The target was the nucleolar 27S pre-rRNA processing Urb2/Npa2 C-terminal domain-containing protein of Orbilia oligospora.

Target sequence: MASTDQIFIPTCGIMASILSGQRFRIKNRHGLVTATLEALMNLLFIPRVTGRKKSDTEIHPPWLANAKSWTVTKEAAVSYCRLLTMLCDPSTSSVRMNRKSDNLSSATVAARKAVEPHVPGILKRYINLNLSHHLTSDVRAALTPGLYAMFDVMQESTLRSLNMSLDNPGRVVFKALYEDWNKFGKWAD

Starting minibinder sequence: MITDIILNILLKVDDMEDEEEAKEIIKEVKELAEEYKSDPEKSLIFKFFKLLVKDKFEERGIDVDIN

Predicted complex (target, then binder):
Amino acid sequence: MASTDQIFIPTCGIMASILSGQRFRIKNRHGLVTATLEALMNLLFIPRVTGRKKSDTEIHPPWLANAKSWTVTKEAAVSYCRLLTMLCDPSTSSVRMNRKSDNLSSATVAARKAVEPHVPGILKRYINLNLSHHLTSDVRAALTPGLYAMFDVMQESTLRSLNMSLDNPGRVVFKALYEDWNKFGKWAD
Amino acid sequence: MITDIILNILLKVDDMEDEEEAKEIIKEVKELAEEYKSDPEKSLIFKFFKLLVKDKFEERGIDVDIN
Repeated sequence: MASTDQIFIPTCGIMASILSGQRFRIKNRHGLVTATLEALMNLLFIPRVTGRKKSDTEIHPPWLANAKSWTVTKEAAVSYCRLLTMLCDPSTSSVRMNRKSDNLSSATVAARKAVEPHVPGILKRYINLNLSHHLTSDVRAALTPGLYAMFDVMQESTLRSLNMSLDNPGRVVFKALYEDWNKFGKWAD
Repeated sequence: MITDIILNILLKVDDMEDEEEAKEIIKEVKELAEEYKSDPEKSLIFKFFKLLVKDKFEERGIDVDIN
């Protein structure tokens, strides 16, 4: 049986390669990319002990179902965090598609604008999983830079809309994440 | 290589229009998983992407056997 790291980290590596070297092939397909990232995010969370129904709490692939305890490493979280930052803060090399383009800064801005409408879904998934599942402190800390990258790319109106779309428990989690980003994340770079 | 293979599968899923195309995609993923059977890491990566494909088909009302 392969460990979580043996599957998760290489899968993140494949997605990173797509985002860094093949981004032009997915520029009109951000829904596909975000769905993939949400599925990977599920693997970072641990089912709560009281979850009984498979359909209600099943977020893990069935072929890992015989794992008695799901072990998620900090290294896996770092690999996933890199995907979030690559998506939300793309490098100039990842957005370069045209040898005739001399305005690489403009291409980076366009890439961030194209991604922004899809980021609320990813962050909302993270918030909802925090309410229904467990995330270890090491994994949570390792994901923080990726959460900041998601907040950085969203305009204030987008952040307000996301907050309004959440139920009361979700808004409590969102507020905590927002306050943390506002206090420590806006100027981290 | 494997990145191109995975990307092409994801693009086919995104462009899929009917159940027959869905069956062809699942067959391709199963064949890739078997082809890489001696490399457990790559085999399991294809199995993971098979679940993503199933979820996408279900969103469109297509229920295929991914086993």

All structures and all gains or losses in binding were computational predictions, and none was checked by experiment.

## Trial 1: L44I and F49V

Mutations L44I and F49V, in binder helix 3, had a neutral predicted effect relative to the starting design, which remained the reference. L44 had touched target A2, I7 and W63, whereas isoleucine reached only I7, and valine lost the contact of F49 with target T11. These contacts apparently contributed little.

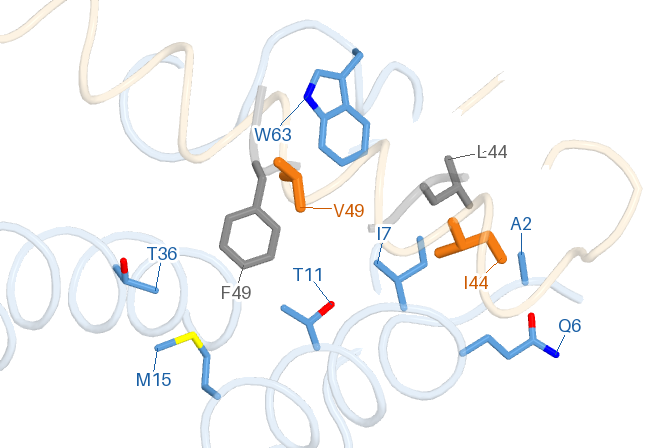
L44I and F49V with target I7, T11 and W63, showing old side chains in gray, new ones in orange and target residues in blue. Only one of the repeated predictions is pictured each time, with dashes for its possible hydrogen bonds; the text counts only contacts that most of the models share.

## Trial 2: L44K and F48L

Pairing L44K with F48L left the design about as likely to bind, by the model, and neither mutation was kept. Lysine at position 44 retained only target I7. F48 had lain against target T11, A39, L40, L43 and W63, and the smaller leucine kept T11 and L43, suggesting that an aromatic ring was dispensable there.

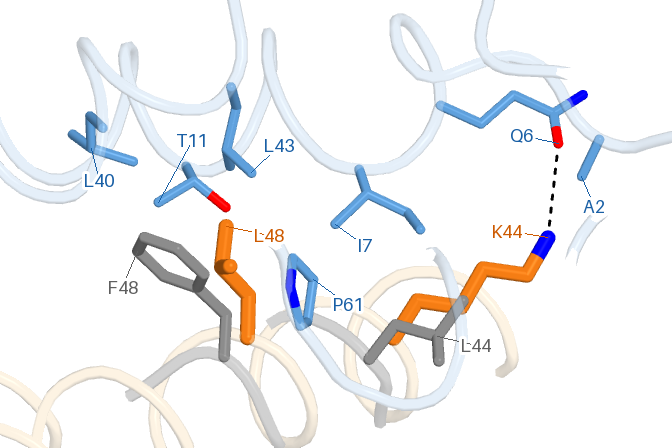
L44K and F48L with target I7, T11, L40 and L43.

## Trial 3: L10M and L51F

The predicted effect of L10M with L51F was positive, and this design became the reference. In helix 1, the longer, flexible methionine preserved the contact with target L32 and added M15. In helix 3, phenylalanine stayed against target P61 and P62 while exchanging W63 for H60. Aromatic rings often sit well against proline, but either mutation could have produced the gain.

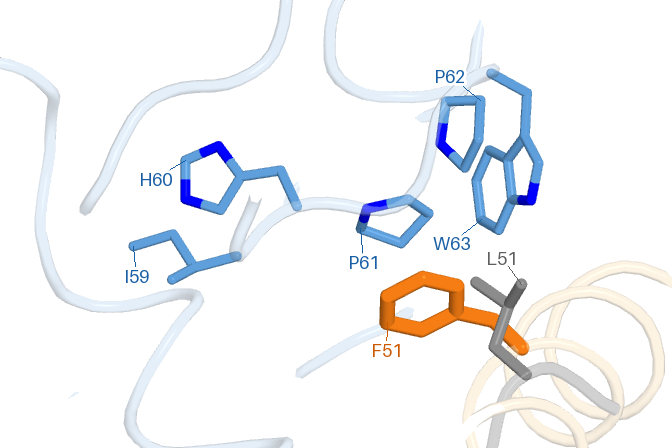
L51F beside the target segment from I59 to W63.

## Trial 4: L52I

L52I alone made the design more likely to bind, by the model, and was carried forward. In the reference, this helix 3 leucine touched target A39, whereas isoleucine also met A35 and T36. Branching nearer the backbone probably fitted these small helical residues better. The gain came although binder D4 lost its hydrogen bond to target Q22, and binder D14 its salt bridge to target R29.

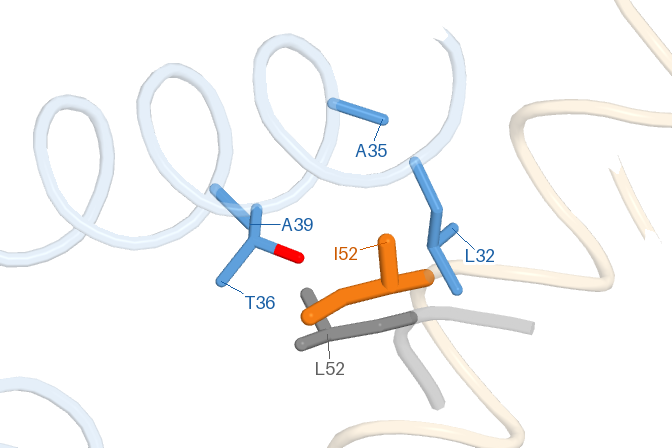
L52I with target L32, A35, T36 and A39.

## Trial 5: E41I

E41I had a negative predicted effect and was discarded. Glutamate, early in helix 3, had rested on target P10, but isoleucine only grazed Q6 and P10. Nearby, binder L44 lost target A2 and Q6. Looser packing at this end of the helix may have outweighed the return of the polar contacts made by binder D4 and D14.

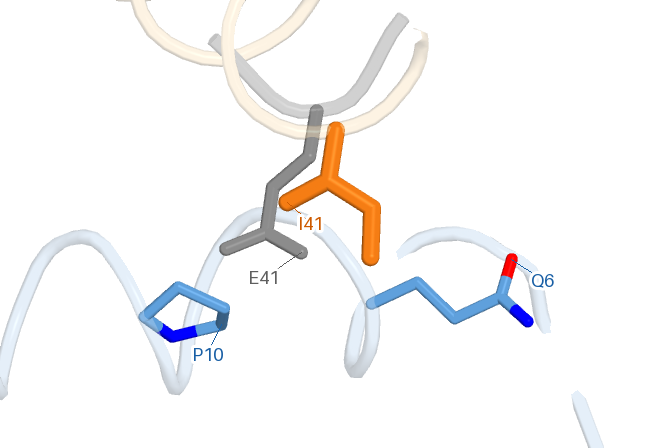
E41I with target Q6 and P10.

## Trial 6: K50L and K56I

With K50L and K56I in helix 3, the model judged binding more likely, and both entered the reference. Position 50 had no consistent target contact before or after. Position 56 shifted from target G31 to A35 and T36, placing a nonpolar side chain on the patch already used by binder I52. This was a plausible source of the gain, although neither mutation was tested alone.

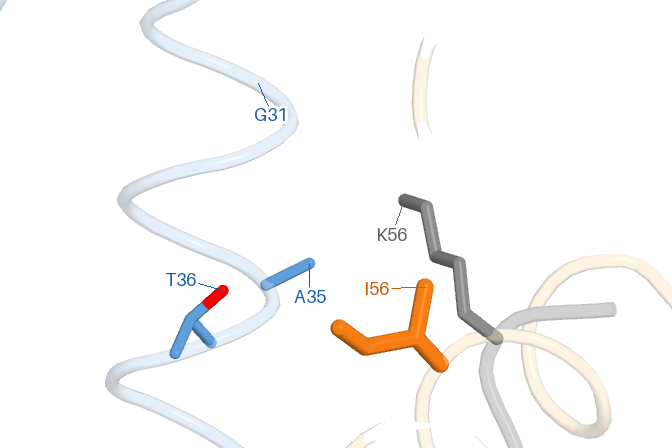
K56I with target G31, A35 and T36.

## Trial 7: F48L

On its own, F48L had a positive predicted effect and was retained. Phenylalanine had contacted target I7, F8, T11, L40, L43 and P61, of which leucine kept I7, T11 and L43. The reduced contacts did not explain the gain, though leucine may have fitted with less strain. The same mutation had been neutral alongside L44K, so either that partner or the intervening changes probably mattered.

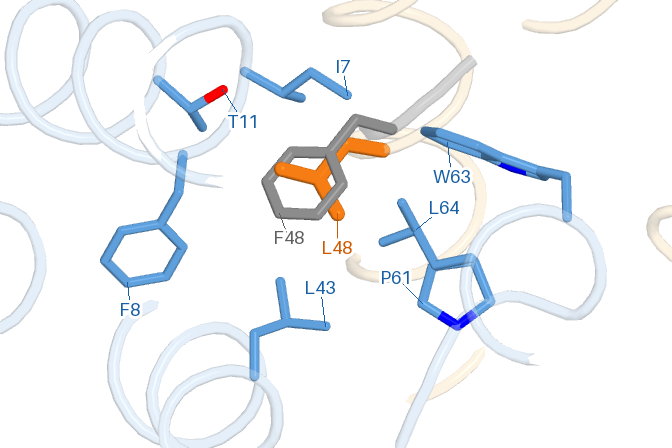
F48L with target I7, F8, T11, L43 and P61.

## Trial 8: M10W and F51L

M10W combined with F51L made no appreciable difference to predicted binding, so the reference stood. Tryptophan kept the contacts of methionine with target M15, L32 and T36, added I18, I26 and V33, and formed a hydrogen bond to T36. Leucine at position 51 held target P61 but lost I59 and H60. A gain at one site may have cancelled a loss at the other.

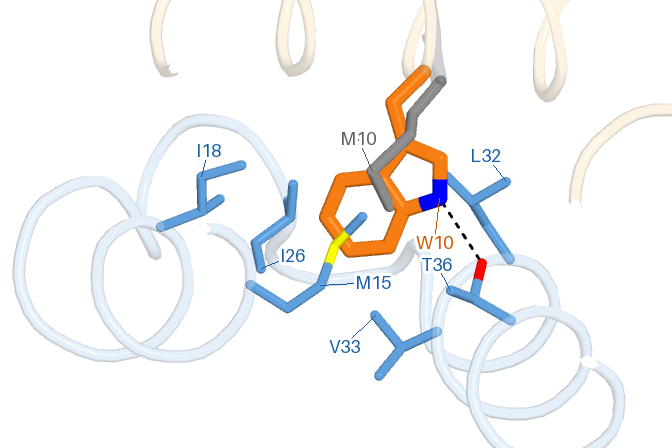
M10W among target M15, I18, I26, L32, V33 and T36.

## Trial 9: E41I, L44G and D55Y

The design carrying E41I, L44G and D55Y was more likely to bind, by the model, and replaced the reference. D55 had touched target A39, with a hydrogen bond to N42 and a salt bridge to R125. Tyrosine instead spread over target A35, E38 and A39 and hydrogen bonded to E38, an acidic neighbour that may favor a neutral ring over aspartate.

Glycine at position 44 gave up the packing of leucine against target I7 and W63, while binder K47 gained a backbone hydrogen bond to target W63 and a contact with L64. Removing the side chain perhaps let that loop approach. E41I, unfavorable alone in the earlier prediction, now met target Q6, but the individual contributions could not be separated.

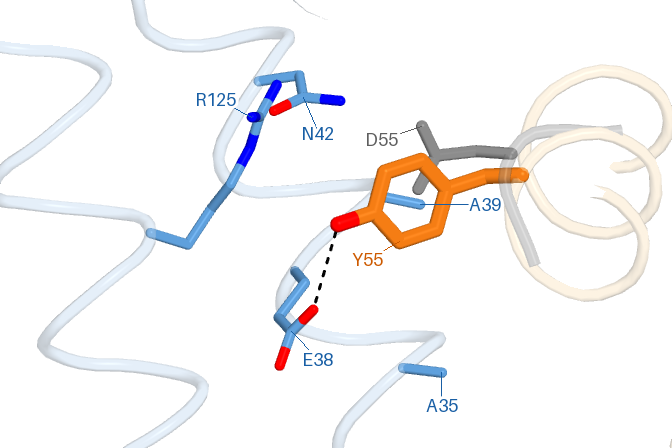
D55Y with target A35, E38, A39, N42 and R125.

## Trial 10: L48G and L50M

L48G with L50M made binding less likely, by the model, and the pair was dropped. L48 had by now settled among target I7, F8, T11, L43 and W70, whereas glycine merely brushed W63 and L64. Position 50 touched target W63 as either leucine or methionine. The emptied hydrophobic site at position 48 was therefore the likelier cause, possibly compounded by another glycine in the helix.

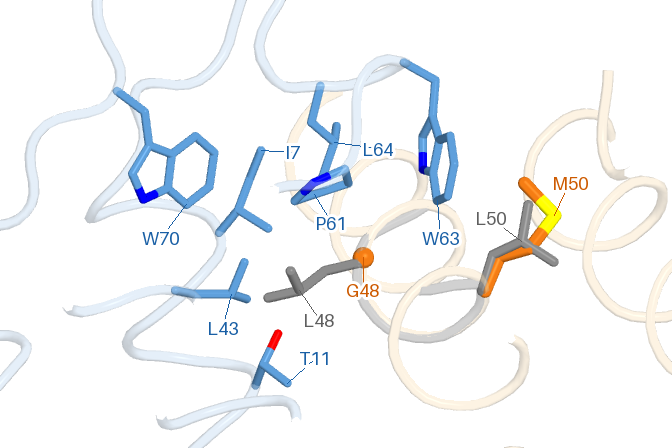
L48G and L50M with target I7, T11, L43, W63 and W70.

## Trial 11: S38G and E59K

The predicted effect of S38G and E59K was neutral, leaving the reference unchanged. Position 38, in a binder loop, had no stable target contact in either form. In helix 3, lysine replaced a like-charge approach to target E38 with a salt bridge, but this apparent improvement brought no net benefit.

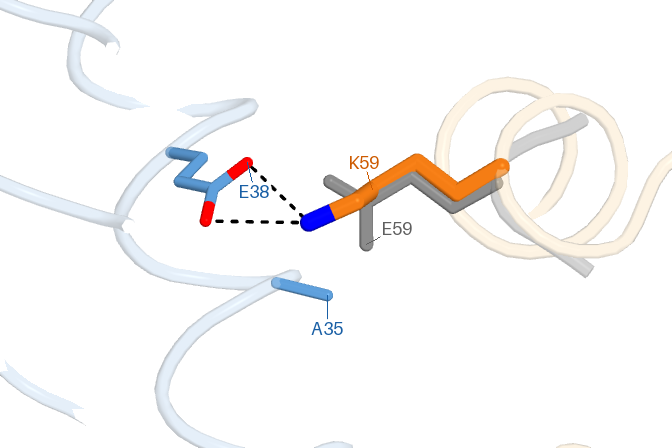
E59K with target A35 and E38.

## Trial 12: T3R

T3R left the modelled likelihood of binding much the same and was not adopted. Like threonine, arginine at this helix 1 position lay against target I14 and I18, and it added packing and a hydrogen bond with S17. The cost of ordering a long, flexible side chain may have offset the new bond.

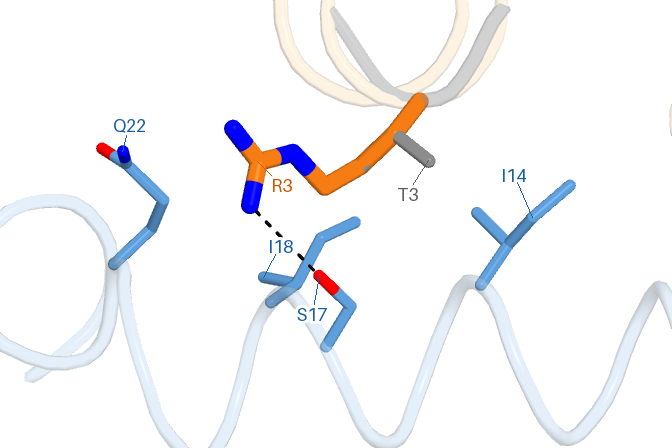
T3R with target I14, S17 and I18.

## Trial 13: L11F

For L11F, in helix 1, the predicted effect was negligible, and leucine stayed. Phenylalanine kept the contact with target R29 and extended to R25. Rings can pack well against arginine, but binder L7, D14 and Y55 each lost some packing, so the contacts seemed to have been redistributed without improving.

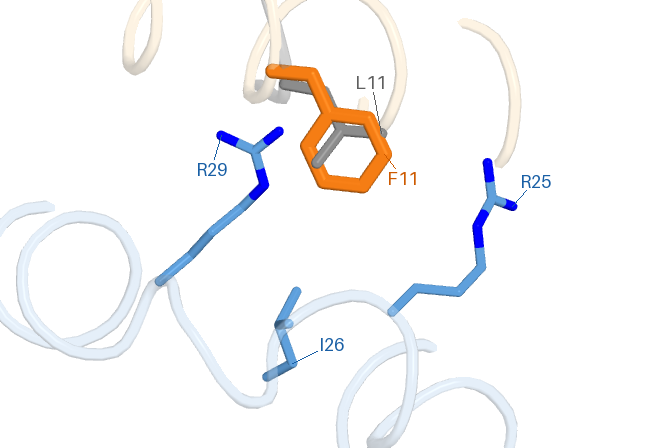
L11F with target R25, I26 and R29.

## Trial 14: I6V and E59Q

A design with I6V and E59Q was about as likely to bind as the reference, by the model, and was set aside. The shorter valine still reached target I14. Glutamine removed the negative charge near target E38 but scarcely touched that residue, suggesting that the original repulsion had cost little.

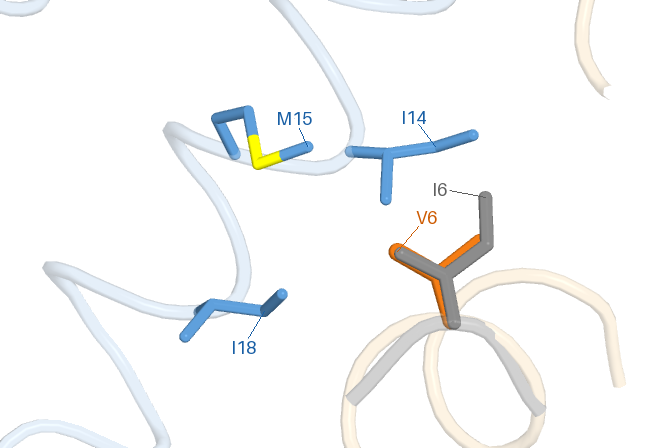
I6V with target I14, M15 and I18.

## Trial 15: D4V, I45T and F51Y

Together, D4V, I45T and F51Y were neutral in the prediction, and none was kept. Valine lost the marginal contact of D4 with target Q22, and threonine loosened the packing of I45 on target P10 and I14. Tyrosine preserved most contacts of F51 and added hydrogen bonds to target N42 and the backbone of A39 and I59. These bonds may only have repaid the cost of burying a hydroxyl or the loss at position 45.

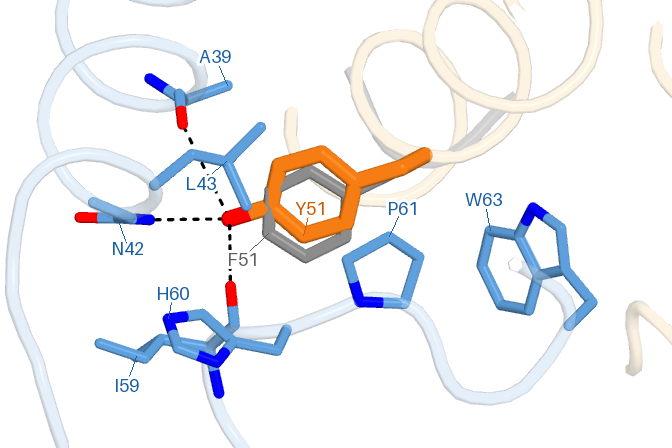
F51Y with target A39, N42, L43, I59, P61 and W63.

## Trial 16: K47H

K47H did not noticeably alter predicted binding, and the reference kept lysine. Both residues lay against target W63 and L64 and made the backbone hydrogen bond to W63, consistent with an interaction that depended more on the placement of helix 3 than on this side chain.

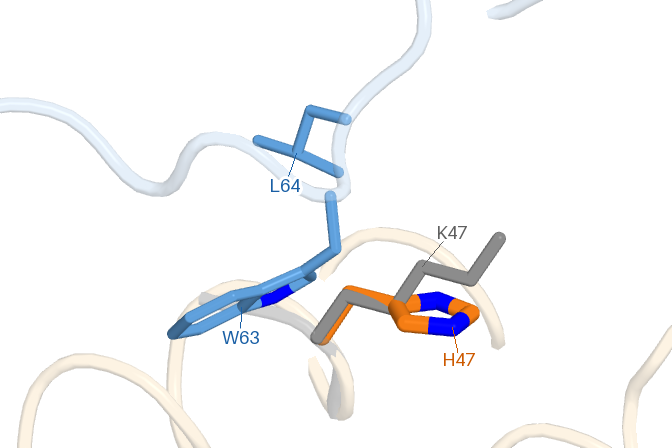
K47H with target W63 and L64.

## Trial 17: E59K

Tested alone, E59K had a neutral predicted effect and was not retained. Lysine again formed a salt bridge with target E38 in place of the like-charge pairing. Since glutamate, glutamine and lysine all fared similarly, water may have screened the charges at this site.

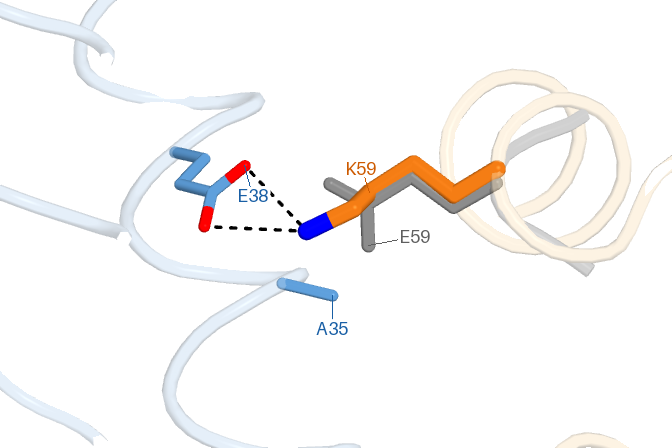
E59K beside target A35 and E38.

## The final design

The best design was the reference established in trial 9, which was far more likely to bind than the starting design, by the model. It carried L10M, E41I, L44G, F48L, K50L, L51F, L52I, D55Y and K56I.

Final sequence: MITDIILNIMLKVDDMEDEEEAKEIIKEVKELAEEYKSDPIKSGIFKLFLFIVKYIFEERGIDVDIN

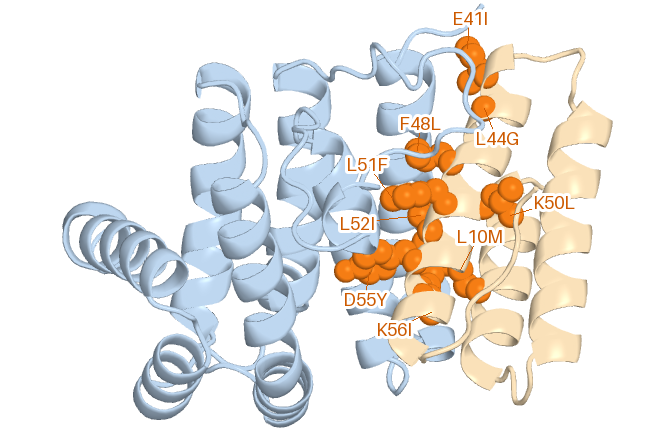
The final complex, with the target in pale blue, the binder in pale orange and side chains that differ from the start as orange spheres.

The predictions favored a largely nonpolar interface built on two binder helices. On helix 1, I2, T3, I6 and L7 covered target I14 and I18, M10 reached target M15 and L32, and acidic D14 and D15 paired with target R29. On helix 3, they favored leucine over phenylalanine at position 48, in the hydrophobic site around target I7, T11 and L43, and isoleucine over leucine at position 52, against target T36 and A39. Support for aromatic residues at 51 and 55, methionine at 10 and isoleucine at 56 came only from combined mutations, as did that for I41, G44 and L50.

The predictions argued against stripping the side chain from position 48 and against introducing isoleucine at 41 by itself. Extra hydrogen bonds from positions 3, 10 and 51, or a salt bridge from 59, gave no net advantage in the designs tried. Overall, they favored side chains shaped to fit the target's helices and its loop around W63, with little reward for added bulk or charge pairing alone.